# Side-chain substitutions in a minibinder against a DUF7660 domain-containing protein

The starting design is a helical minibinder of 93 residues, modelled against a DUF7660 domain-containing protein from Bacteroidaceae. The target sequence may represent one domain of that protein. Nothing here is measured: all structures and all effects on binding are model predictions.

Target: MTMDCISKRIEEISSKKAFLAFLDELNSSFLKNSEEWENRTIDEFLNAMQSWIEDYSSSEFNDIDWGKVDYSLLARILYMGKIYE

Starting design: SEEIARIAEEIIKRLDKMDPDEIAESFSEEELTYALRLLKRYKAITKASPDAKSEAAKAKRRAARLAYLFVKMAVLEKLGPERYKEIIREVMQ

A model of the two together, with the target as the first chain:
Amino acid sequence: MTMDCISKRIEEISSKKAFLAFLDELNSSFLKNSEEWENRTIDEFLNAMQSWIEDYSSSEFNDIDWGKVDYSLLARILYMGKIYE
Amino acid sequence: SEEIARIAEEIIKRLDKMDPDEIAESFSEEELTYALRLLKRYKAITKASPDAKSEAAKAKRRAARLAYLFVKMAVLEKLGPERYKEIIREVMQ
């Protein structure tokens, strides 16, 4: 399956270095383009992360082993904090 | 409001079992943008519903939120990040 560039990059995050680079990009996105973020306050961001985890894990689309947390899953959750509404 | 909900629920049913890549291949830019606008209105309707705490209403809202997410990801896949930003900005207005 072909996803956007960010989704492919998230699946490839398997190290601390790659994860820190992702965090830097995410932070830069907010500093430069916060109006494009669906969730622009801390509480909105945290609620979006929680809501996506609950919604996705109970859906037929779930492809995640929630018993194992790795850098890729952490990055995916953070990205959903930006875009899940 | 009742008509919007009916159309949105039909769209959600059509998107059922489709991932973002399939959605991107199946629908035009115009159709995707229309779906985003409609699903955004529907999400607001389900959130403001008097029975919002019921399990049925929660399931409808979950389905709407996931559908909206998948259509956004399909727009990004089909049209790239610059056009995606433009469309999302327009939909948020």
């Amino acid at each position: 399956m072909t996803m956007d560039c960010i989704s492919k990059r998230i699946e490839e995050i398997s190290s601390k270095k790659a994860f820190l680079a992702f965090l830097d990009e995410l932070n830069s996105s907010f500093l430069k383009n916060s109006e494009e973020w669906e969730n622009r306050t801390i509480d909105e961001f945290l609620n979006a992360m929680q809501s996506w985890i609950e919604d996705y894990s109970s859906s037929e689309f779930n492809d995640i082993d929630w018993g194992k947390v790795d850098y890729s899953l952490l990055a995916r959750i953070l990205y959903m904090g930006k875009i899940y509404e | 409001s009742e008509e919007i909900a009916r159309i949105a629920e039909e769209i959600i049913k059509r998107l059922d079992k489709m991932d973002p890549d399939e959605i991107a291949e199946s629908f035009s830019e115009e159709e995707l943008t229309y779906a985003l606008r409609l699903l955004k209105r529907y999400k607001a309707i389900t959130k403001a519903s008097p029975d919002a705490k019921s399990e049925a209403a929660k399931a409808k809202r979950r389905a709407a939120r996931l559908a909206y997410l998948f259509v956004k990801m399909a727009v990004l896949e089909k049209l790239g990040p610059e056009r995606y930003k433009e469309i999302i900005r327009e939909v948020m207005q």

The binder sits on the target mainly through helix 4. Its L66, L69 and F70 lie against a patch formed by target Y56, F61, M80, I83 and Y84, and its R62 rests on target D55. Binder K43, R65, Y68 and K72 gather around the target's last residue, E85, while helix 5 reaches target E36. Each design below makes one substitution in the incumbent, the best design up to that point.

1. L to N at position 69 is disfavored by the calculation. This helix 4 leucine lies against target M80, I83 and Y84. Asparagine keeps the Y84 contact and hydrogen bonds to the backbone of target E85, but leaves the other two. A polar bond seems a poor exchange for covering this hydrophobic surface.

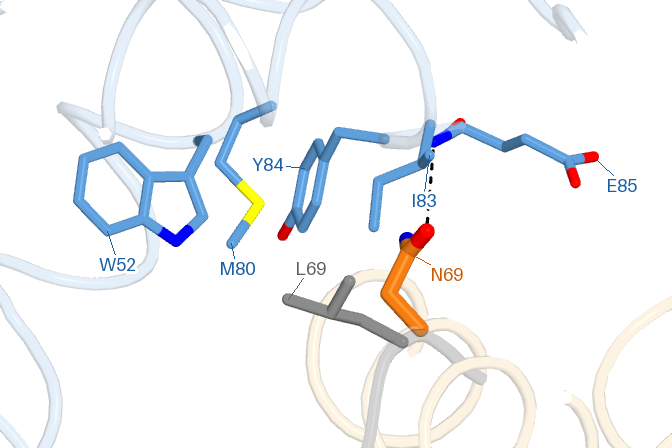
L to N at position 69, with the old side chain in gray, the new one in orange, and target W52, M80, I83, Y84 and E85 in blue. In every panel, a dashed line is a polar contact in that particular model; only those that persist from model to model count as bonds in the text.

2. K to A at position 85 leaves the prediction essentially unchanged. The lysine, on helix 5, rests against target E36 without forming a salt bridge, and alanine keeps that contact. The long charged side chain appears to add little.

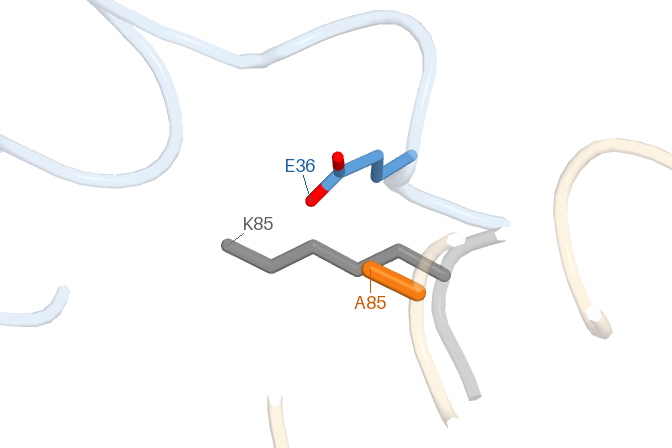
K to A at position 85, beside target E36.

3. K to Y at position 43 gives a large predicted loss. From helix 3, the lysine packs against target E85, pairs with its charge and hydrogen bonds to its backbone. Tyrosine makes no lasting contact with the target, and binder K72 also loses its salt bridge to E85. The rigid ring may be unable to settle beside the target's terminus.

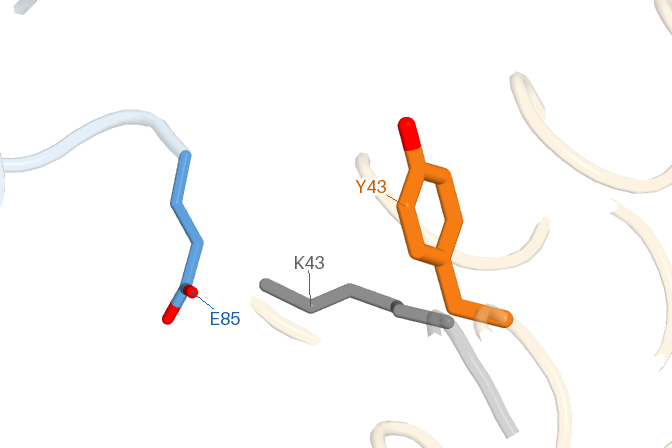
Y in place of K at position 43, with target E85.

4. K to I at position 43 is favored by the calculation. Isoleucine gives up the same polar bonds as tyrosine, and binder K72 again loses its bridge to target E85, but this side chain stays packed against E85. Meanwhile binder K47 forms a salt bridge with E85, and binder K40 forms one with target E38. A compact side chain plausibly preserves the packing while neighboring lysines supply the charge. This design becomes the incumbent.

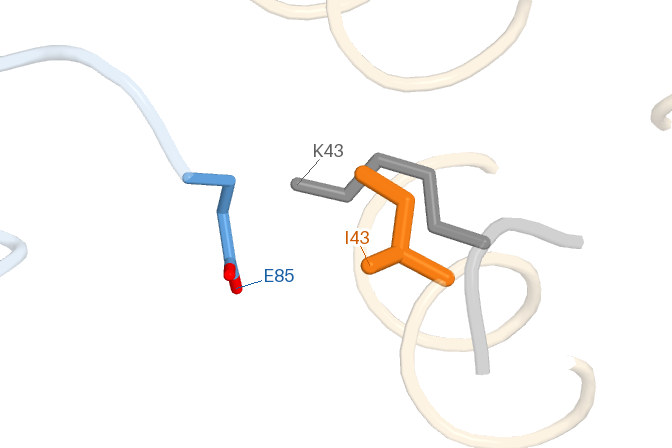
I in place of K at position 43, with target E85.

5. R to K at position 65 brings a predicted gain. In the incumbent, this helix 4 arginine forms a salt bridge with target D55 and lies along target Y84 and E85. Lysine does the same, so the contacts do not explain the difference, although its slimmer tip may fit more easily. The new incumbent carries I43 and K65.

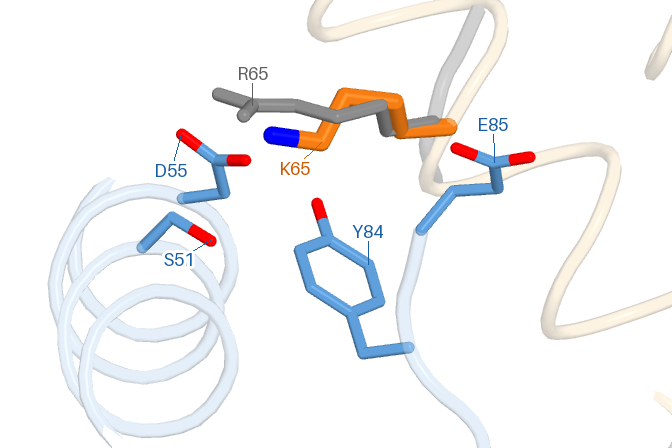
R to K at position 65, among target S51, D55, Y84 and E85.

6. R to L at position 62 is disfavored. Both side chains pack against target D55 from helix 4, but with leucine, binder L66 loses its own contact with D55. Arginine may suit this acidic surface through its positive charge, even without a salt bridge.

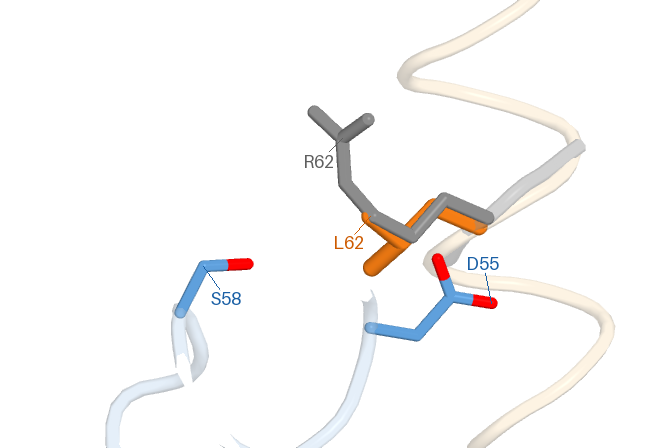
R to L at position 62, near target D55 and S58.

7. For Y to V at position 68, the predicted loss is large. The helix 4 tyrosine hydrogen bonds to target E38 and packs against both E38 and E85, whereas valine only grazes E85. Binder I43 also comes away from E85, and binder K72 stops packing on target I83. The ring's reach and hydroxyl probably help organize this part of the interface.

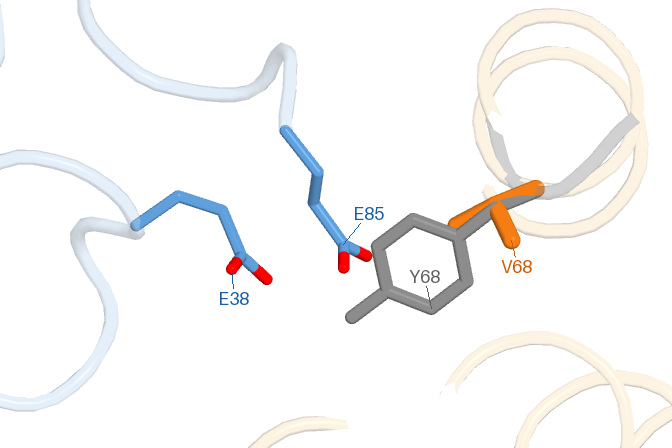
Y to V at position 68, with target E38 and E85.

8. R to Y at position 62 is strongly disfavored. Tyrosine keeps the packing on target D55 and adds a hydrogen bond to its backbone, and binder K65 gains one to target S51. These contacts do not account for the result. Like leucine, however, tyrosine removes a positive charge beside an aspartate, which may contribute to both losses.

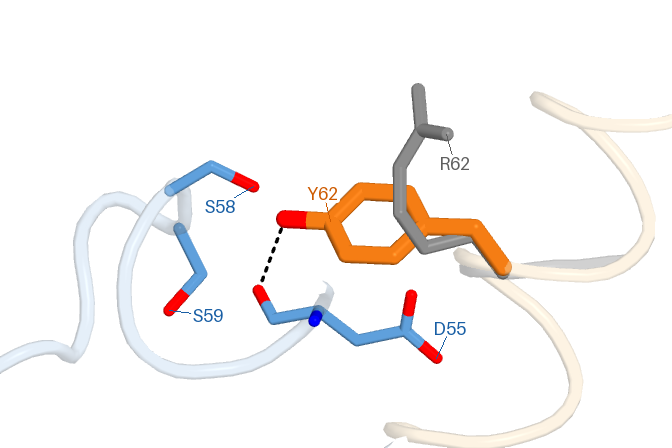
R to Y at position 62, near target D55, S58 and S59.

9. Y to K at position 84 produces a large predicted loss. The binder's tyrosine, on helix 5, packs against target D4. Lysine forms no salt bridge with that aspartate and only brushes target Y79. Binder P81 also leaves D4, and binder R89 loses its hydrogen bond to target N33, suggesting that the ring helps seat helix 5.

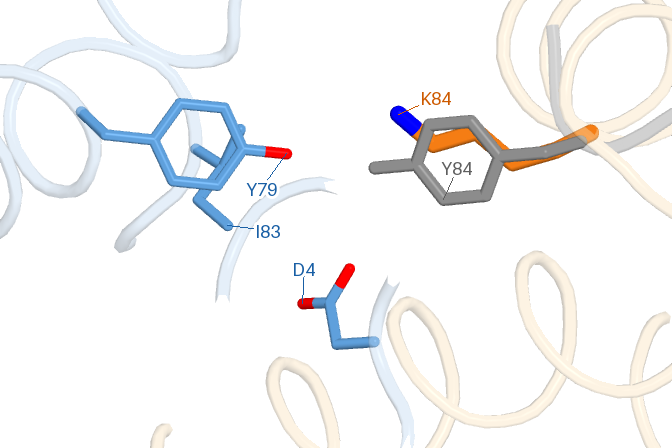
Y to K at binder position 84, with target D4, Y79 and I83.

10. With K to Y at position 65, the calculation strongly disfavors the design. Lysine pairs with target D55 and lies along target Y84 and E85. The tyrosine variant cannot be placed on the target with confidence, so its contacts are unknown. Since arginine and lysine both fit, the site probably needs a flexible, positively charged side chain.

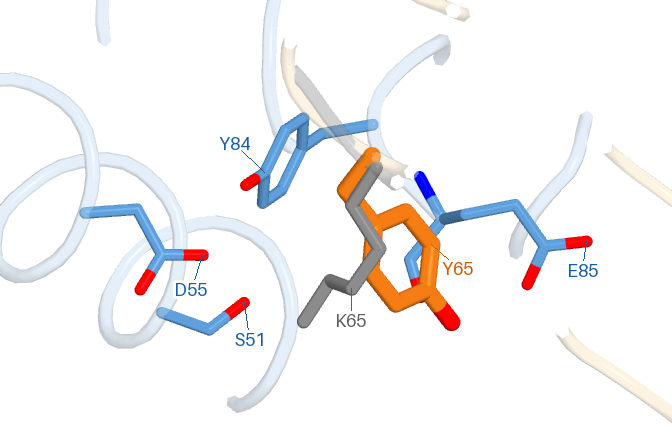
K to Y at position 65, with the variant laid onto the earlier design's pose near target S51, D55, Y84 and E85.

11. L to Y at position 66 results in a large predicted loss. The helix 4 leucine sits against target D55 and Y84. Tyrosine leaves Y84, packs on target D55, Y56 and S59, and hydrogen bonds to the backbone of D55 and Y56. Binder F70 then loses target Y56, and binder L76 and P81 lose target D4. The larger ring seems to win its contacts at the expense of others.

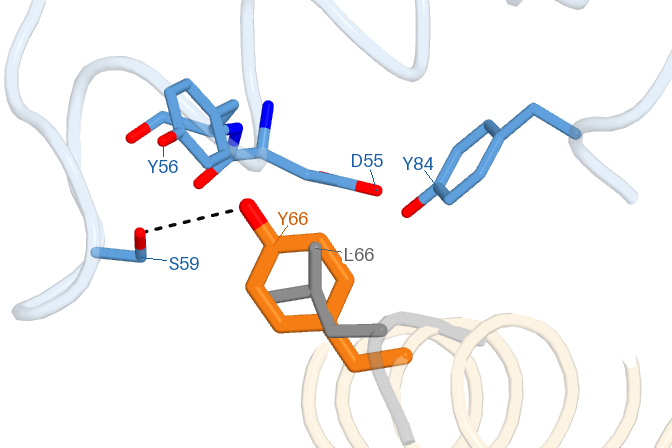
L to Y at position 66, among target D55, Y56, S59 and Y84.

12. K to Q at position 72 is disfavored by the calculation. From helix 4, lysine forms a salt bridge with target E38, packs on target I83 and hydrogen bonds to the I83 backbone. Glutamine retains only the hydrogen bond. The missing charge and packing are the likely cost.

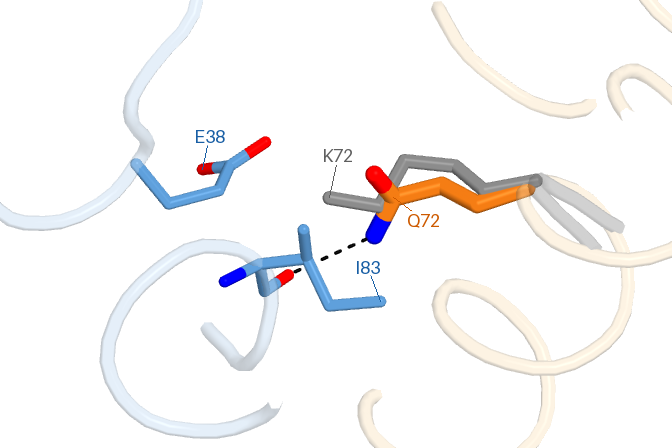
K to Q at position 72, with target E38 and I83.

13. A predicted loss follows I to T at position 88. Isoleucine packs against target E36 from helix 5, but the smaller, more polar threonine makes no persistent contact. The binder shifts, I43 and K65 no longer pack on target E85, and K40 loses its bridge to target E38. The isoleucine's bulk may help hold the pose.

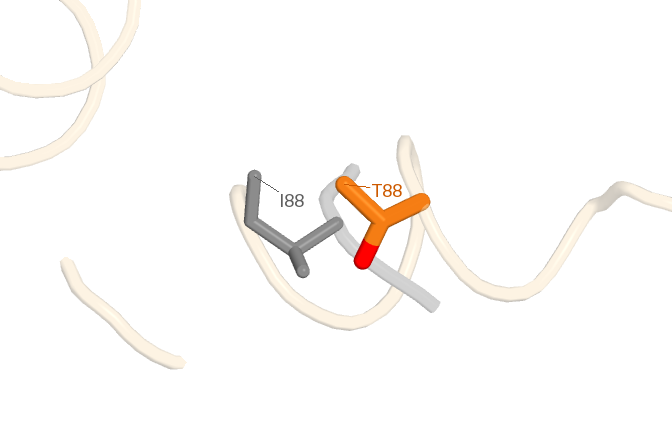
I to T at position 88, with the old binder laid onto the new pose and no target residue close enough to draw.

14. K to E at position 47 is strongly disfavored. The helix 3 lysine forms a salt bridge with target E85, while glutamate holds no contact. The binder moves, again taking its I43 and K65 off E85, and a new bridge from binder K72 to E85 does not compensate. Repulsion from the acidic terminus is a plausible cause.

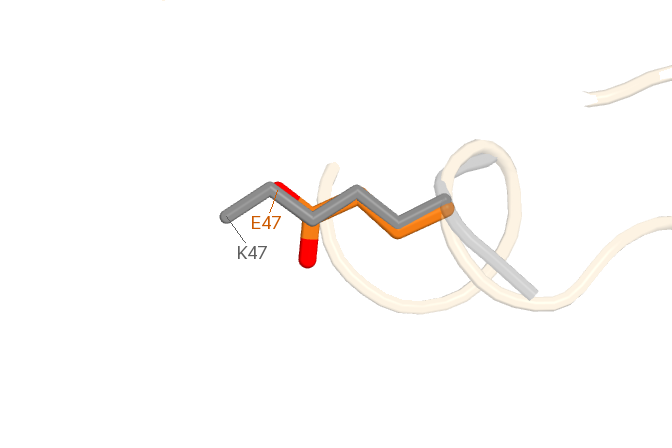
K to E at position 47, with the old binder laid onto the new pose and no target residue within drawing range.

15. F to E at position 70 gives a predicted loss. The helix 4 phenylalanine lies against target Y56 and F61, and glutamate engages neither. Binder R89 also loses its salt bridge to target E36. A charged group appears ill suited to this aromatic patch.

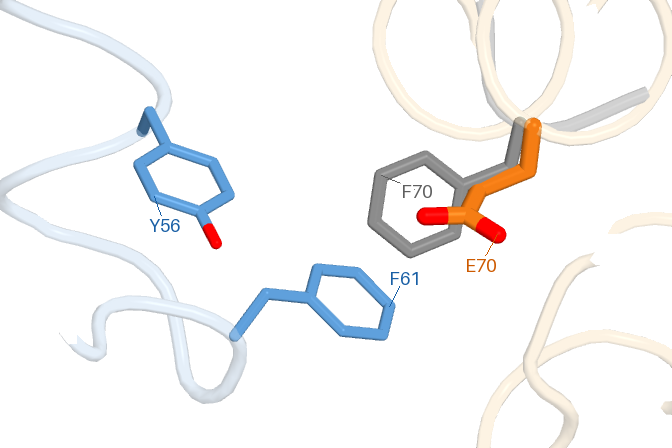
F to E at position 70, beside target Y56 and F61.

16. The calculation disfavors K to F at position 40. In the incumbent, this helix 3 lysine bridges target E38 and E85. Phenylalanine cannot pair with either and finds no stable contact. The pose changes, and binder Y68 loses its hydrogen bond to E38. Positive charge here probably helps anchor the binder between the glutamates.

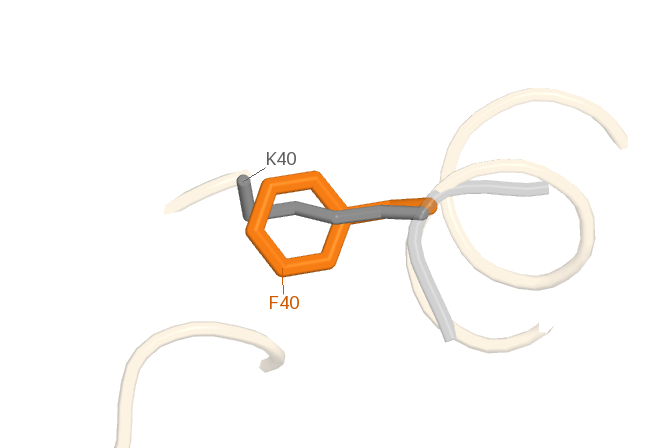
K to F at position 40, with the old binder laid onto the new pose and no target residue near enough to show.

17. K to R at position 85 is about neutral in the calculation. Arginine keeps the lysine's packing on target T2 and E36, and adds a hydrogen bond to target N33 and a salt bridge to E36. As with alanine, the change hardly registers, perhaps because these contacts lie at the solvent-exposed rim. The incumbent keeps lysine.

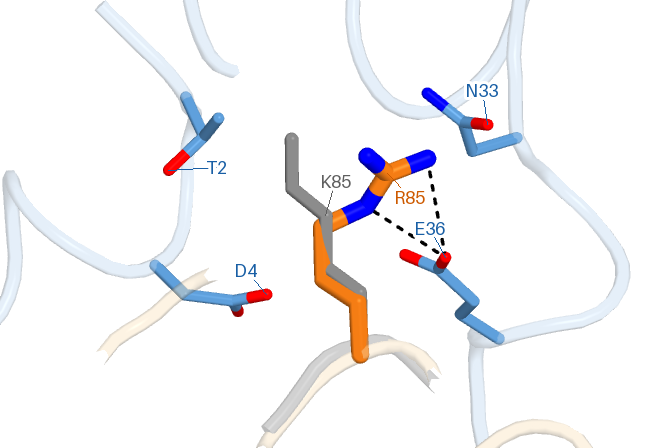
K to R at position 85, with target T2, D4, N33 and E36.

18. F to K at position 70 is disfavored. Lysine still packs against target F61 but loses target Y56. With both charges now disfavored here, the likely requirement is a nonpolar side chain broad enough to meet both rings.

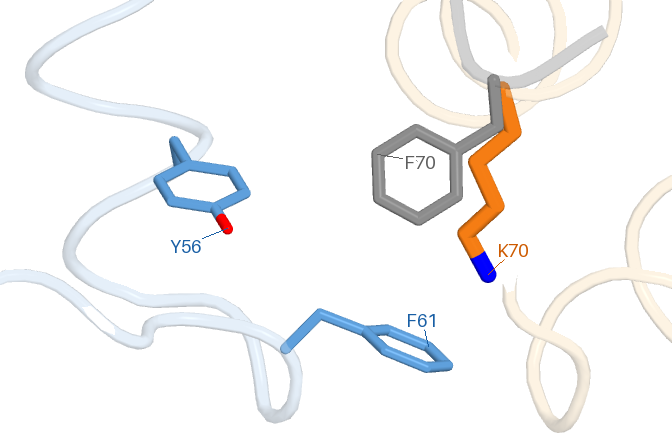
F to K at position 70, beside target Y56 and F61.

19. M to I at position 18 leads to a predicted loss. The methionine sits in a binder loop and only skims target F61, and isoleucine has no lasting contact. Yet the pose shifts, with binder I43 and K65 leaving target E85. So light a contact explains little, and the branched side chain may instead disturb the binder's own packing.

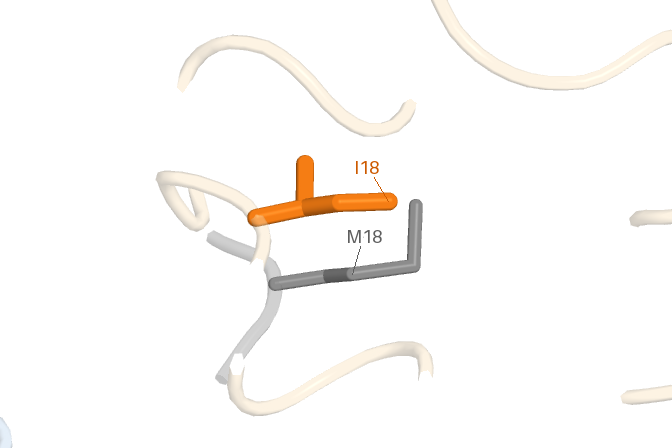
M to I at position 18, with the old binder laid onto the new pose and no target residue close enough to draw.

The best design overall is design 5, which carries K to I at position 43 and R to K at position 65. The calculation favors it over the start and models its interface with confidence.

Final design: SEEIARIAEEIIKRLDKMDPDEIAESFSEEELTYALRLLKRYIAITKASPDAKSEAAKAKRRAAKLAYLFVKMAVLEKLGPERYKEIIREVMQ

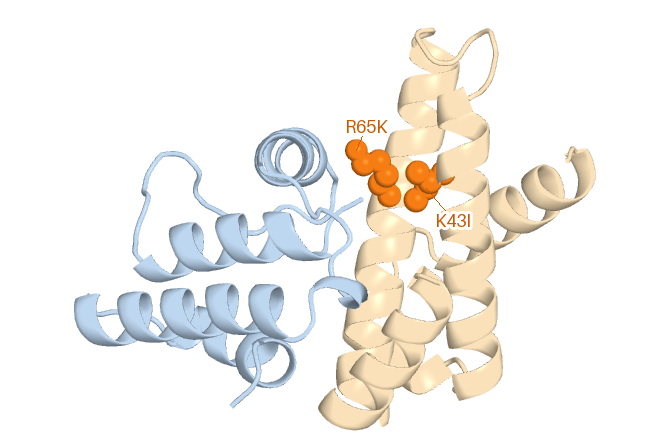
The final complex, with the target in pale blue, the binder in pale orange and the side chains that differ from the start as orange spheres.

For this target, the predictions favor a hydrophobic center flanked by positive charge. On helix 4, binder L66, L69 and F70 cover the patch running from target Y56 and F61 to M80, I83 and Y84. Binder K40, K47 and K72 pair with target E38 or E85, supported by the ring of Y68 and a compact isoleucine at position 43. Beside target D55, the preference is for arginine at binder position 62 and lysine at 65. On helix 5, binder Y84 and I88 supply packing against target D4 and E36, while position 85 tolerates alanine or arginine. In the loop at binder position 18, methionine is preferred to isoleucine.

The predictions argue against polar or charged side chains at binder positions 69 and 70, tyrosine at 43, 62, 65 or 66, and removing or reversing the charges that face target E38 and E85 from positions 40, 47 and 72. They also give no reason to pursue extra hydrogen bonds at the cost of existing packing or charge.